# Side-chain replacements in a minibinder against a possible bacterial NADPH dehydrogenase

The starting design was a 69-residue minibinder: SRYEEAEKALDIAQDMIDLYEYALELLRAALADDDDDDDSRREIKELEEILKFAQRDAEFLAAFLEENS

Its target was a possible NADPH dehydrogenase from bacteria: MKKVLVISGHPDLENSTANKAIIESLTKKMPEITIHRLDKAIKNDNFDIEKEQEQLLQYDTYVFVSPFHWFYCSSLMKKWIDNVFSESFFQGGKIKGKNIVFSFTTGAPAEIYSHDGLLKHTVEELTLAISSIALYTGMNKLGYVVSNDMNFCTKEHGNERLQEVLKKAEKHADKIIELVK

This is the structural model for those sequences.
Amino acid sequence: MKKVLVISGHPDLENSTANKAIIESLTKKMPEITIHRLDKAIKNDNFDIEKEQEQLLQYDTYVFVSPFHWFYCSSLMKKWIDNVFSESFFQGGKIKGKNIVFSFTTGAPAEIYSHDGLLKHTVEELTLAISSIALYTGMNKLGYVVSNDMNFCTKEHGNERLQEVLKKAEKHADKIIELVK
Amino acid sequence: SRYEEAEKALDIAQDMIDLYEYALELLRAALADDDDDDDSRREIKELEEILKFAQRDAEFLAAFLEENS
Repeated sequence: MKKVLVISGHPDLENSTANKAIIESLTKKMPEITIHRLDKAIKNDNFDIEKEQEQLLQYDTYVFVSPFHWFYCSSLMKKWIDNVFSESFFQGGKIKGKNIVFSFTTGAPAEIYSHDGLLKHTVEELTLAISSIALYTGMNKLGYVVSNDMNFCTKEHGNERLQEVLKKAEKHADKIIELVK
Repeated sequence: SRYEEAEKALDIAQDMIDLYEYALELLRAALADDDDDDDSRREIKELEEILKFAQRDAEFLAAFLEENS
């Protein structure tokens, strides 16, 4: 049985709507997964790199879950990636052949993420620098899961919008589960 | 291919670096007119970090392409 580690890069997961709902759906539907919250693991702006690397080695599949910040992952997620996936860590094949899934949520609608849209690139294209970690490390990229139009603000939105976001988050989690099972 | 994926990633990273530098200029100018905006300060800090990471991505990708050309 493949062991799955979900890395949550939201800087304040408890106060997110979409990312929290995705994580909750994953744990409900696949209770054997482990959730690693980067917003709790970070201490004084740093990670315990050796501890993070030791945890990674215990799992077969990684799922990176991040909100889209400025057409990129969160800075918290990227800090973790760059510090933990050091050259000394992945040289020698320690994580070669493990599986990886990339999960992103955007606030903006899907229409802006196209070659003819405002951003002139898809979400997958915009995050290539992040997903290229699979290229450098020899990991197997199982896929991308992207959900657009996931913003929720209690000041501007009511229960109908909340239920729409929660329903999309559940479907998003289902797609992640299909990739990792 | 690995080379084609890295080339595309570098091109996009360079475009995004330009966008981020321009966006920071505008956000900093707006904050200078209203220094009581904690949300804007938080947003600027996040974008500054993202710009730094995008620059590192571009440097890494350029080196990767040179080594594998």

All structures and binding changes described here were computed, not observed in an experiment.

The binder laid two helices across the target. At one end, its Y20, A23, L27, E43, L47 and I50 surrounded W70 on an aromatic target loop. In the middle, binder F53 and D57 met the target helix bearing K78. At the other end, the early turns of helix 1 and the late turns of helix 2 covered a largely hydrophobic target surface between E125 and Y136. Throughout, residues numbered 69 or higher are the target's, and the rest are the binder's.

## 1. A23L/L61F

A23 in helix 1 rested on target W70, while L61 in helix 2 only grazed A129 and S132. In predicted binding, A23L/L61F improved on the start, and it became the parent sequence for further replacements.

L23 stayed on W70, and F61 lay against A129 and Y136. The larger side chains probably buried more hydrophobic surface, though their contributions could not be separated.

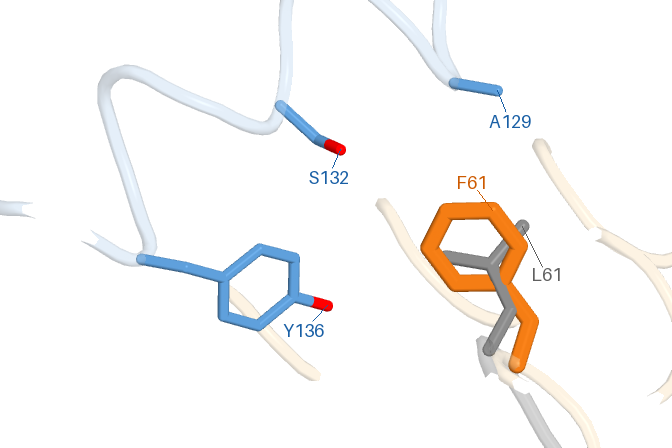
L61F beside target A129, S132 and Y136, with the old side chain gray, the new one orange and target residues blue. These views use one predicted model apiece and draw its polar contacts as dashes; some don't hold up in repeat predictions, and the text doesn't count them.

## 2. R2P/E46L

R2 touched target L135 and Y136 and hydrogen-bonded to the L135 backbone. E46, in helix 2, hydrogen-bonded to H69 and S75. The sequence containing R2P/E46L was predicted to bind more loosely than the parent sequence and was dropped.

P2 retained only its packing against L135. L46 touched H69 and W70 but could not replace the carboxylate's hydrogen bonds. Lost polar contacts at either site may have been responsible.

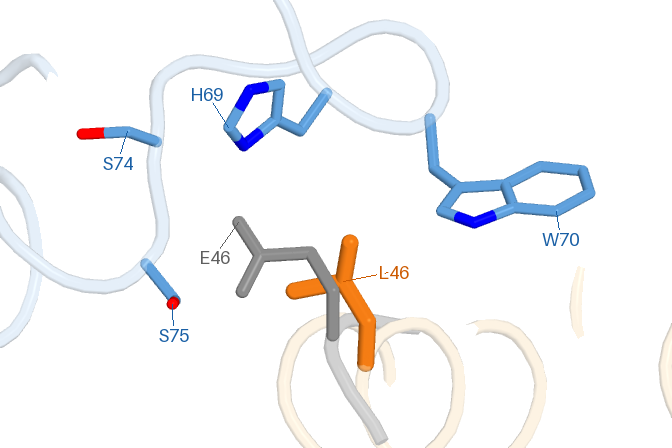
E46L beside target H69, W70, S74 and S75.

## 3. I12T/L47F

I12 sat against target H121, E125 and L126, and L47 against W70. The binder with I12T/L47F was a far weaker predicted hit than the parent sequence and was discarded.

No reliable bound arrangement emerged, so contacts could not explain the result. Threonine may have been too polar for the patch, or phenylalanine too bulky beside W70.

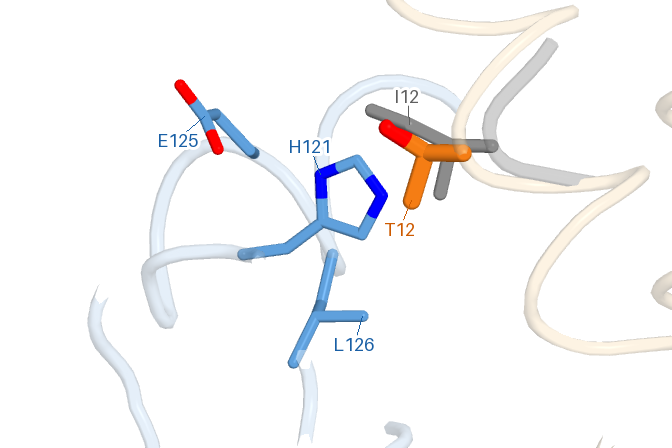
I12T beside target H121, E125 and L126.

## 4. Y20R/F53H

Y20 leaned on target W70 and hydrogen-bonded to its backbone, while F53 lay across S75, K78, K79 and D82. In computed binding, Y20R/F53H was neither a gain nor a loss, and the parent sequence stayed.

R20 bonded to the backbones of both W70 and F71. H53 exchanged the D82 contact for Y72, and binder I50 came away from H69 and W70. These gains and losses may have cancelled.

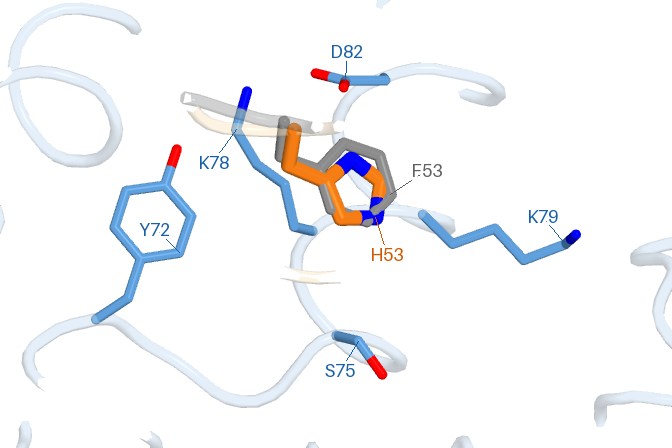
F53H beside target Y72, S75, K78, K79 and D82.

## 5. A13Q/Y20R

A13 in helix 1 had no lasting target contact, and Y20 still engaged W70. The sequence containing A13Q/Y20R was predicted to bind more tightly and became the new parent sequence.

Q13 reached target Y72, touching it and forming a hydrogen bond. R20 bonded to the W70 and F71 backbones and rested on F71. Arginine's several donors suit a loop's exposed carbonyls. Since Y20R had brought no net gain alongside F53H, Q13 plausibly contributed, but neither replacement was tested alone.

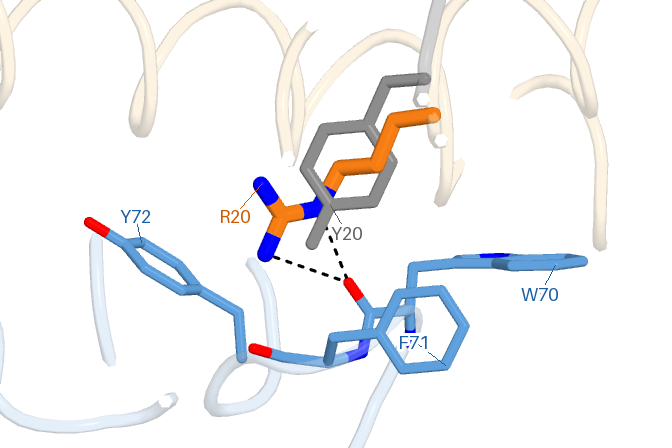
Y20R beside target W70, F71 and Y72.

## 6. A9K/F53I

A9 touched target L128, and F53 covered S75, K78 and K79. The binder with A9K/F53I was modelled as a much weaker hit, so the parent sequence was retained.

K9 still met L128, and I53 touched Y72, S75 and K78. Elsewhere, binder E5 lost L128 and Q13 lost Y72. A long, charged lysine may have fitted poorly against leucine, or the branched isoleucine may have disturbed the surroundings of Y72.

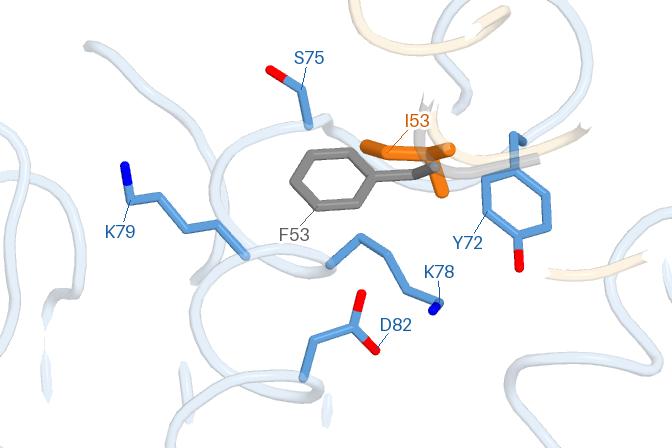
F53I beside target Y72, S75, K78, K79 and D82.

## 7. R2Q/E49D

R2 lay against target L135 and Y136, and E49 against S75. For predicted binding, R2Q/E49D was level with the parent sequence and was not adopted.

Q2 kept both contacts and added a backbone hydrogen bond with Y136, while the shorter D49 scarcely reached S75. The charge at position 2 therefore seemed dispensable.

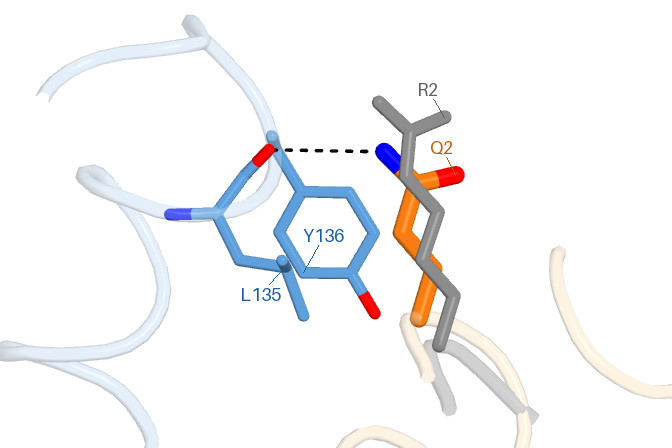
R2Q beside target L135 and Y136.

## 8. D11K/E49D

D11 in helix 1 had no steady partner on the target, while E49 touched S75. The sequence containing D11K/E49D bound with essentially unchanged tightness in the model, and the parent sequence stood.

K11 found no partner either, and D49 again only brushed S75. The charge reversal was probably tolerated because it lay outside the interface.

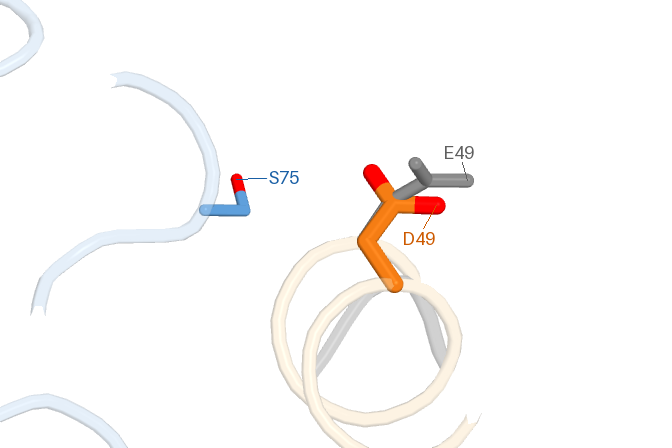
E49D beside target S75.

## 9. I12V/E43Q

I12 contacted target E125 and L126. E43 held W70 through packing and both side-chain and backbone hydrogen bonds. The binder with I12V/E43Q was a predicted hit comparable to the parent sequence, which was kept.

V12 preserved the contacts and added H121. Q43 lost the side-chain bond but retained the rest, suggesting that these conservative replacements left the important packing intact.

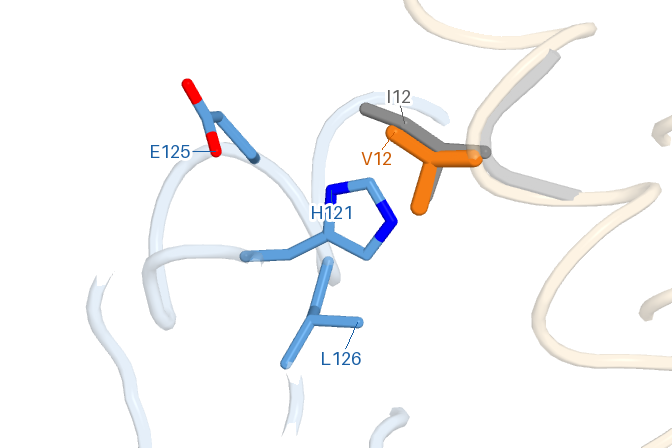
I12V beside target H121, E125 and L126.

## 10. I12V/Y22E

I12 rested on target E125 and L126, whereas Y22, further along helix 1, made no persistent contact. In modelled binding, I12V/Y22E neither advanced nor set back the parent sequence, and it was not carried forward.

V12 again touched H121, E125 and L126, and E22 stayed off the target. A slightly smaller hydrophobic side chain appeared sufficient at position 12.

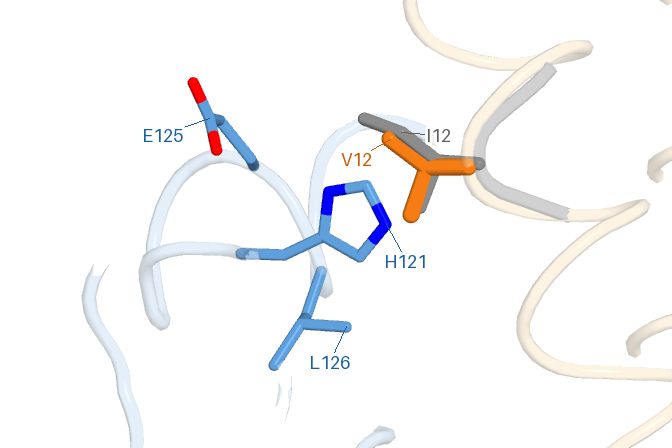
I12V with target H121, E125 and L126.

## 11. K8L/D39Y

K8 formed a salt bridge with target E125 and lay along L128. D39 in helix 2 had no stable contact. The sequence containing K8L/D39Y was expected to bind about as tightly as the parent sequence, which remained in place.

L8 kept only L128, and Y39 did not engage the target. The salt bridge may have been worth little, as is common for charge pairs exposed to water.

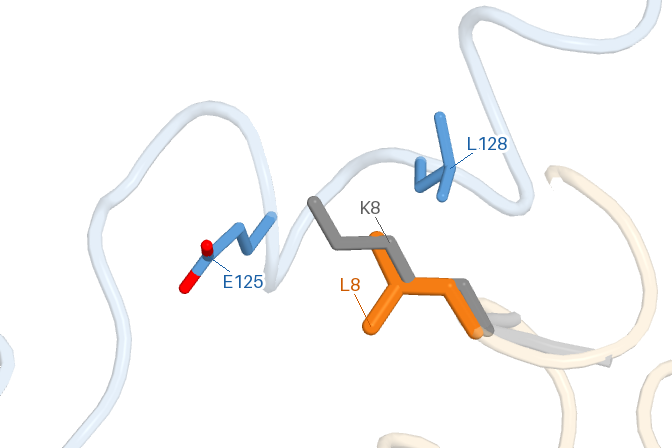
K8L beside target E125 and L128.

## 12. L19E/A54F

L19 and A54 touched the target's aromatic loop at F71 and Y72, respectively. The binder with L19E/A54F was a far weaker computed hit than the parent sequence and was set aside.

E19 lost steady contact with the target. F54 touched Y72, but binder Q13 lost both its packing and its hydrogen bond there. The large ring may have crowded out Q13, although placing a carboxylate near F71 could also have hurt.

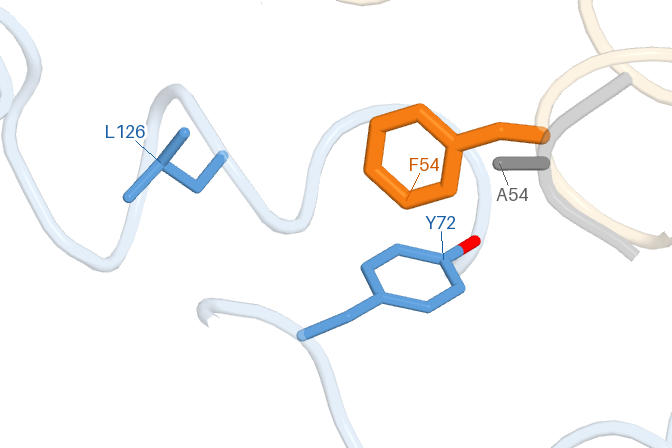
A54F beside target Y72 and L126.

## 13. E43Y/D57Q

E43 engaged target W70. D57 hydrogen-bonded to Y72, formed a salt bridge with K78 and touched A129, though it sat near the like-charged D82. In predicted binding, E43Y/D57Q was a large step backward, leaving the parent sequence unchanged.

Y43 kept only the backbone bond to W70, and Q57 made only a hydrogen bond to K78. Any relief of repulsion from D82 was apparently outweighed by losing the aspartate's network, the W70 contacts, or both.

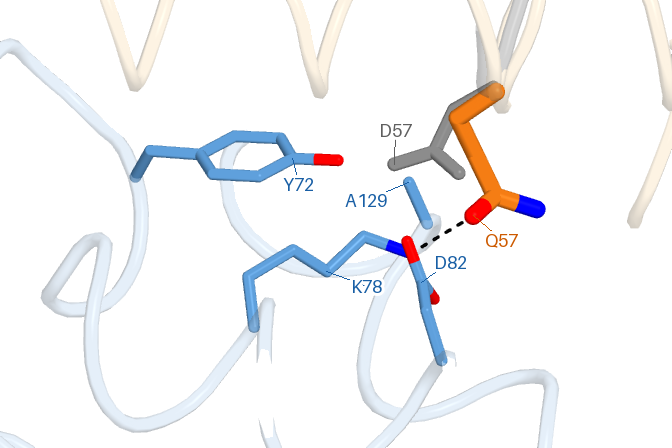
D57Q beside target Y72, K78, D82 and A129.

## 14. E46Q/I50Q

E46 hydrogen-bonded to target H69 and S75, and I50, a turn away, nestled among W70, Y72 and S75. The sequence containing E46Q/I50Q was computed to bind more loosely than the parent sequence and was not kept.

Q46 merely touched W70. Q50 stayed on Y72 and bonded to the H69 and C73 backbones, while binder Q13 lost Y72. The new bonds probably could not repay the lost carboxylate contacts and hydrophobic packing.

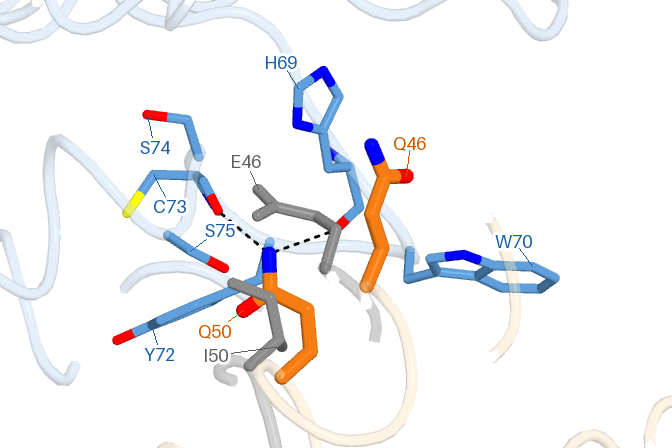
I50Q and E46Q beside target H69, W70, Y72, C73, S74 and S75.

## 15. L19R/E49D

L19 leaned on target F71, and E49 on S75. The binder with L19R/E49D was a comparable hit in the prediction, so the parent sequence continued.

R19 left F71 to lie against L119 and hydrogen-bond to the L118 and L119 backbones, while D49 hardly met S75. Unlike glutamate at position 19, arginine found new partners, which may have compensated for F71.

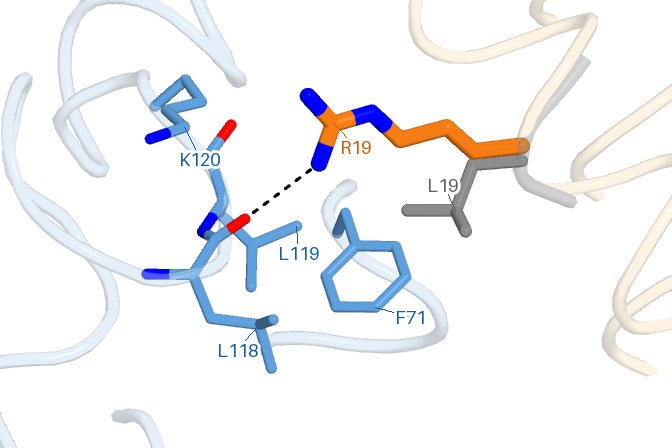
L19R beside target F71, L118, L119 and K120.

## 16. F53W/A54P

F53 spanned target S75, K78 and K79, and its neighbour A54 touched Y72. In computed binding, F53W/A54P fell far behind the parent sequence and was rejected.

The binder could not be placed with confidence, leaving no contacts to interpret. Proline lacks the backbone NH that a helix needs and may have distorted helix 2, and tryptophan may also have been too large.

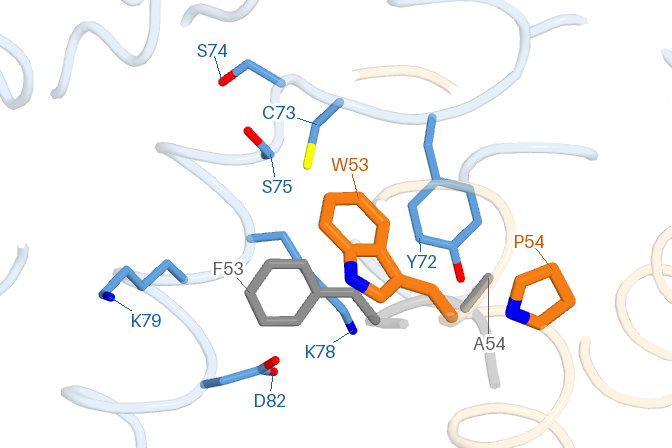
F53W and A54P beside target Y72, C73, S74, S75, K78, K79 and D82.

## 17. Y3R/F61L

Y3 had no regular target contact, while F61 lay against A129 and Y136. The sequence containing Y3R/F61L had about the same predicted tightness as the parent sequence, which was retained.

R3 remained unengaged, and the restored L61 only skimmed A129 and Y136. This hinted that A23L had mattered more than L61F in design 1, although the accompanying replacements prevented a clean comparison.

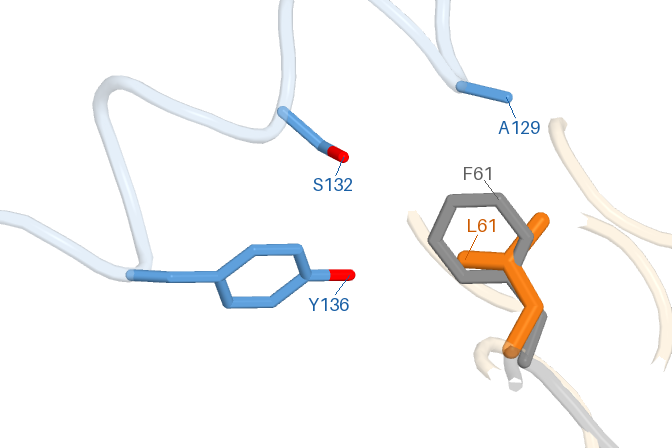
F61L beside target A129, S132 and Y136.

## The resulting binder and the target's preferences

The best design carried A13Q/Y20R/A23L/L61F. It had a confidently modelled interface and was predicted to bind far better than the start.

Its sequence was: SRYEEAEKALDIQQDMIDLREYLLELLRAALADDDDDDDSRREIKELEEILKFAQRDAEFFAAFLEENS

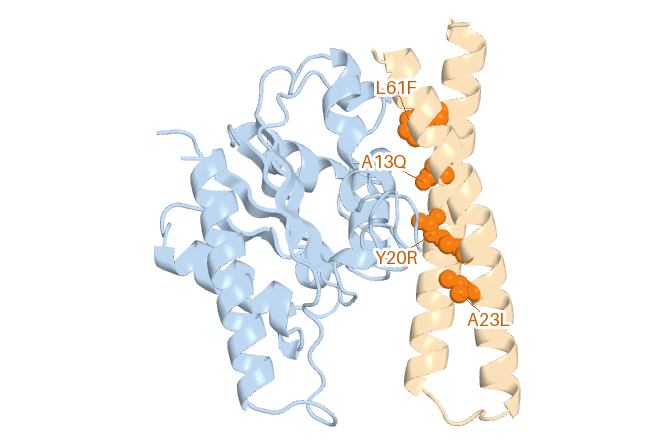
The whole final complex, with the target pale blue, the binder pale orange and the A13Q/Y20R/A23L/L61F side chains as orange spheres.

The predictions favored enclosing target W70, F71 and Y72 with hydrophobic binder residues: M16, L23, L27, L47, I50 and a small A54. Around these, they favored well-placed polar groups, with Q13 reaching Y72, R20 bonding to the loop backbone, E46 meeting H69 and S75, and D57 linking Y72 and K78. A flat ring at position 53, alanine at 9 and isoleucine or valine at 12 completed the preferred surface. Binder positions 2, 8, 49 and 61 tolerated at least one alternative, as did the non-contacting positions 3, 11, 22 and 39.

Because replacements came in pairs, individual cautions remained inferences. The predictions favored avoiding bulk or proline at position 54, lysine at 9, glutamate at 19, isoleucine at 53, aromatic rings at 43 and 47, polar side chains at 12 and 50, and removal of the carboxylates at 46 and 57. Several designs with weaker predicted binding also loosened binder Q13 from target Y72, making that a contact worth preserving.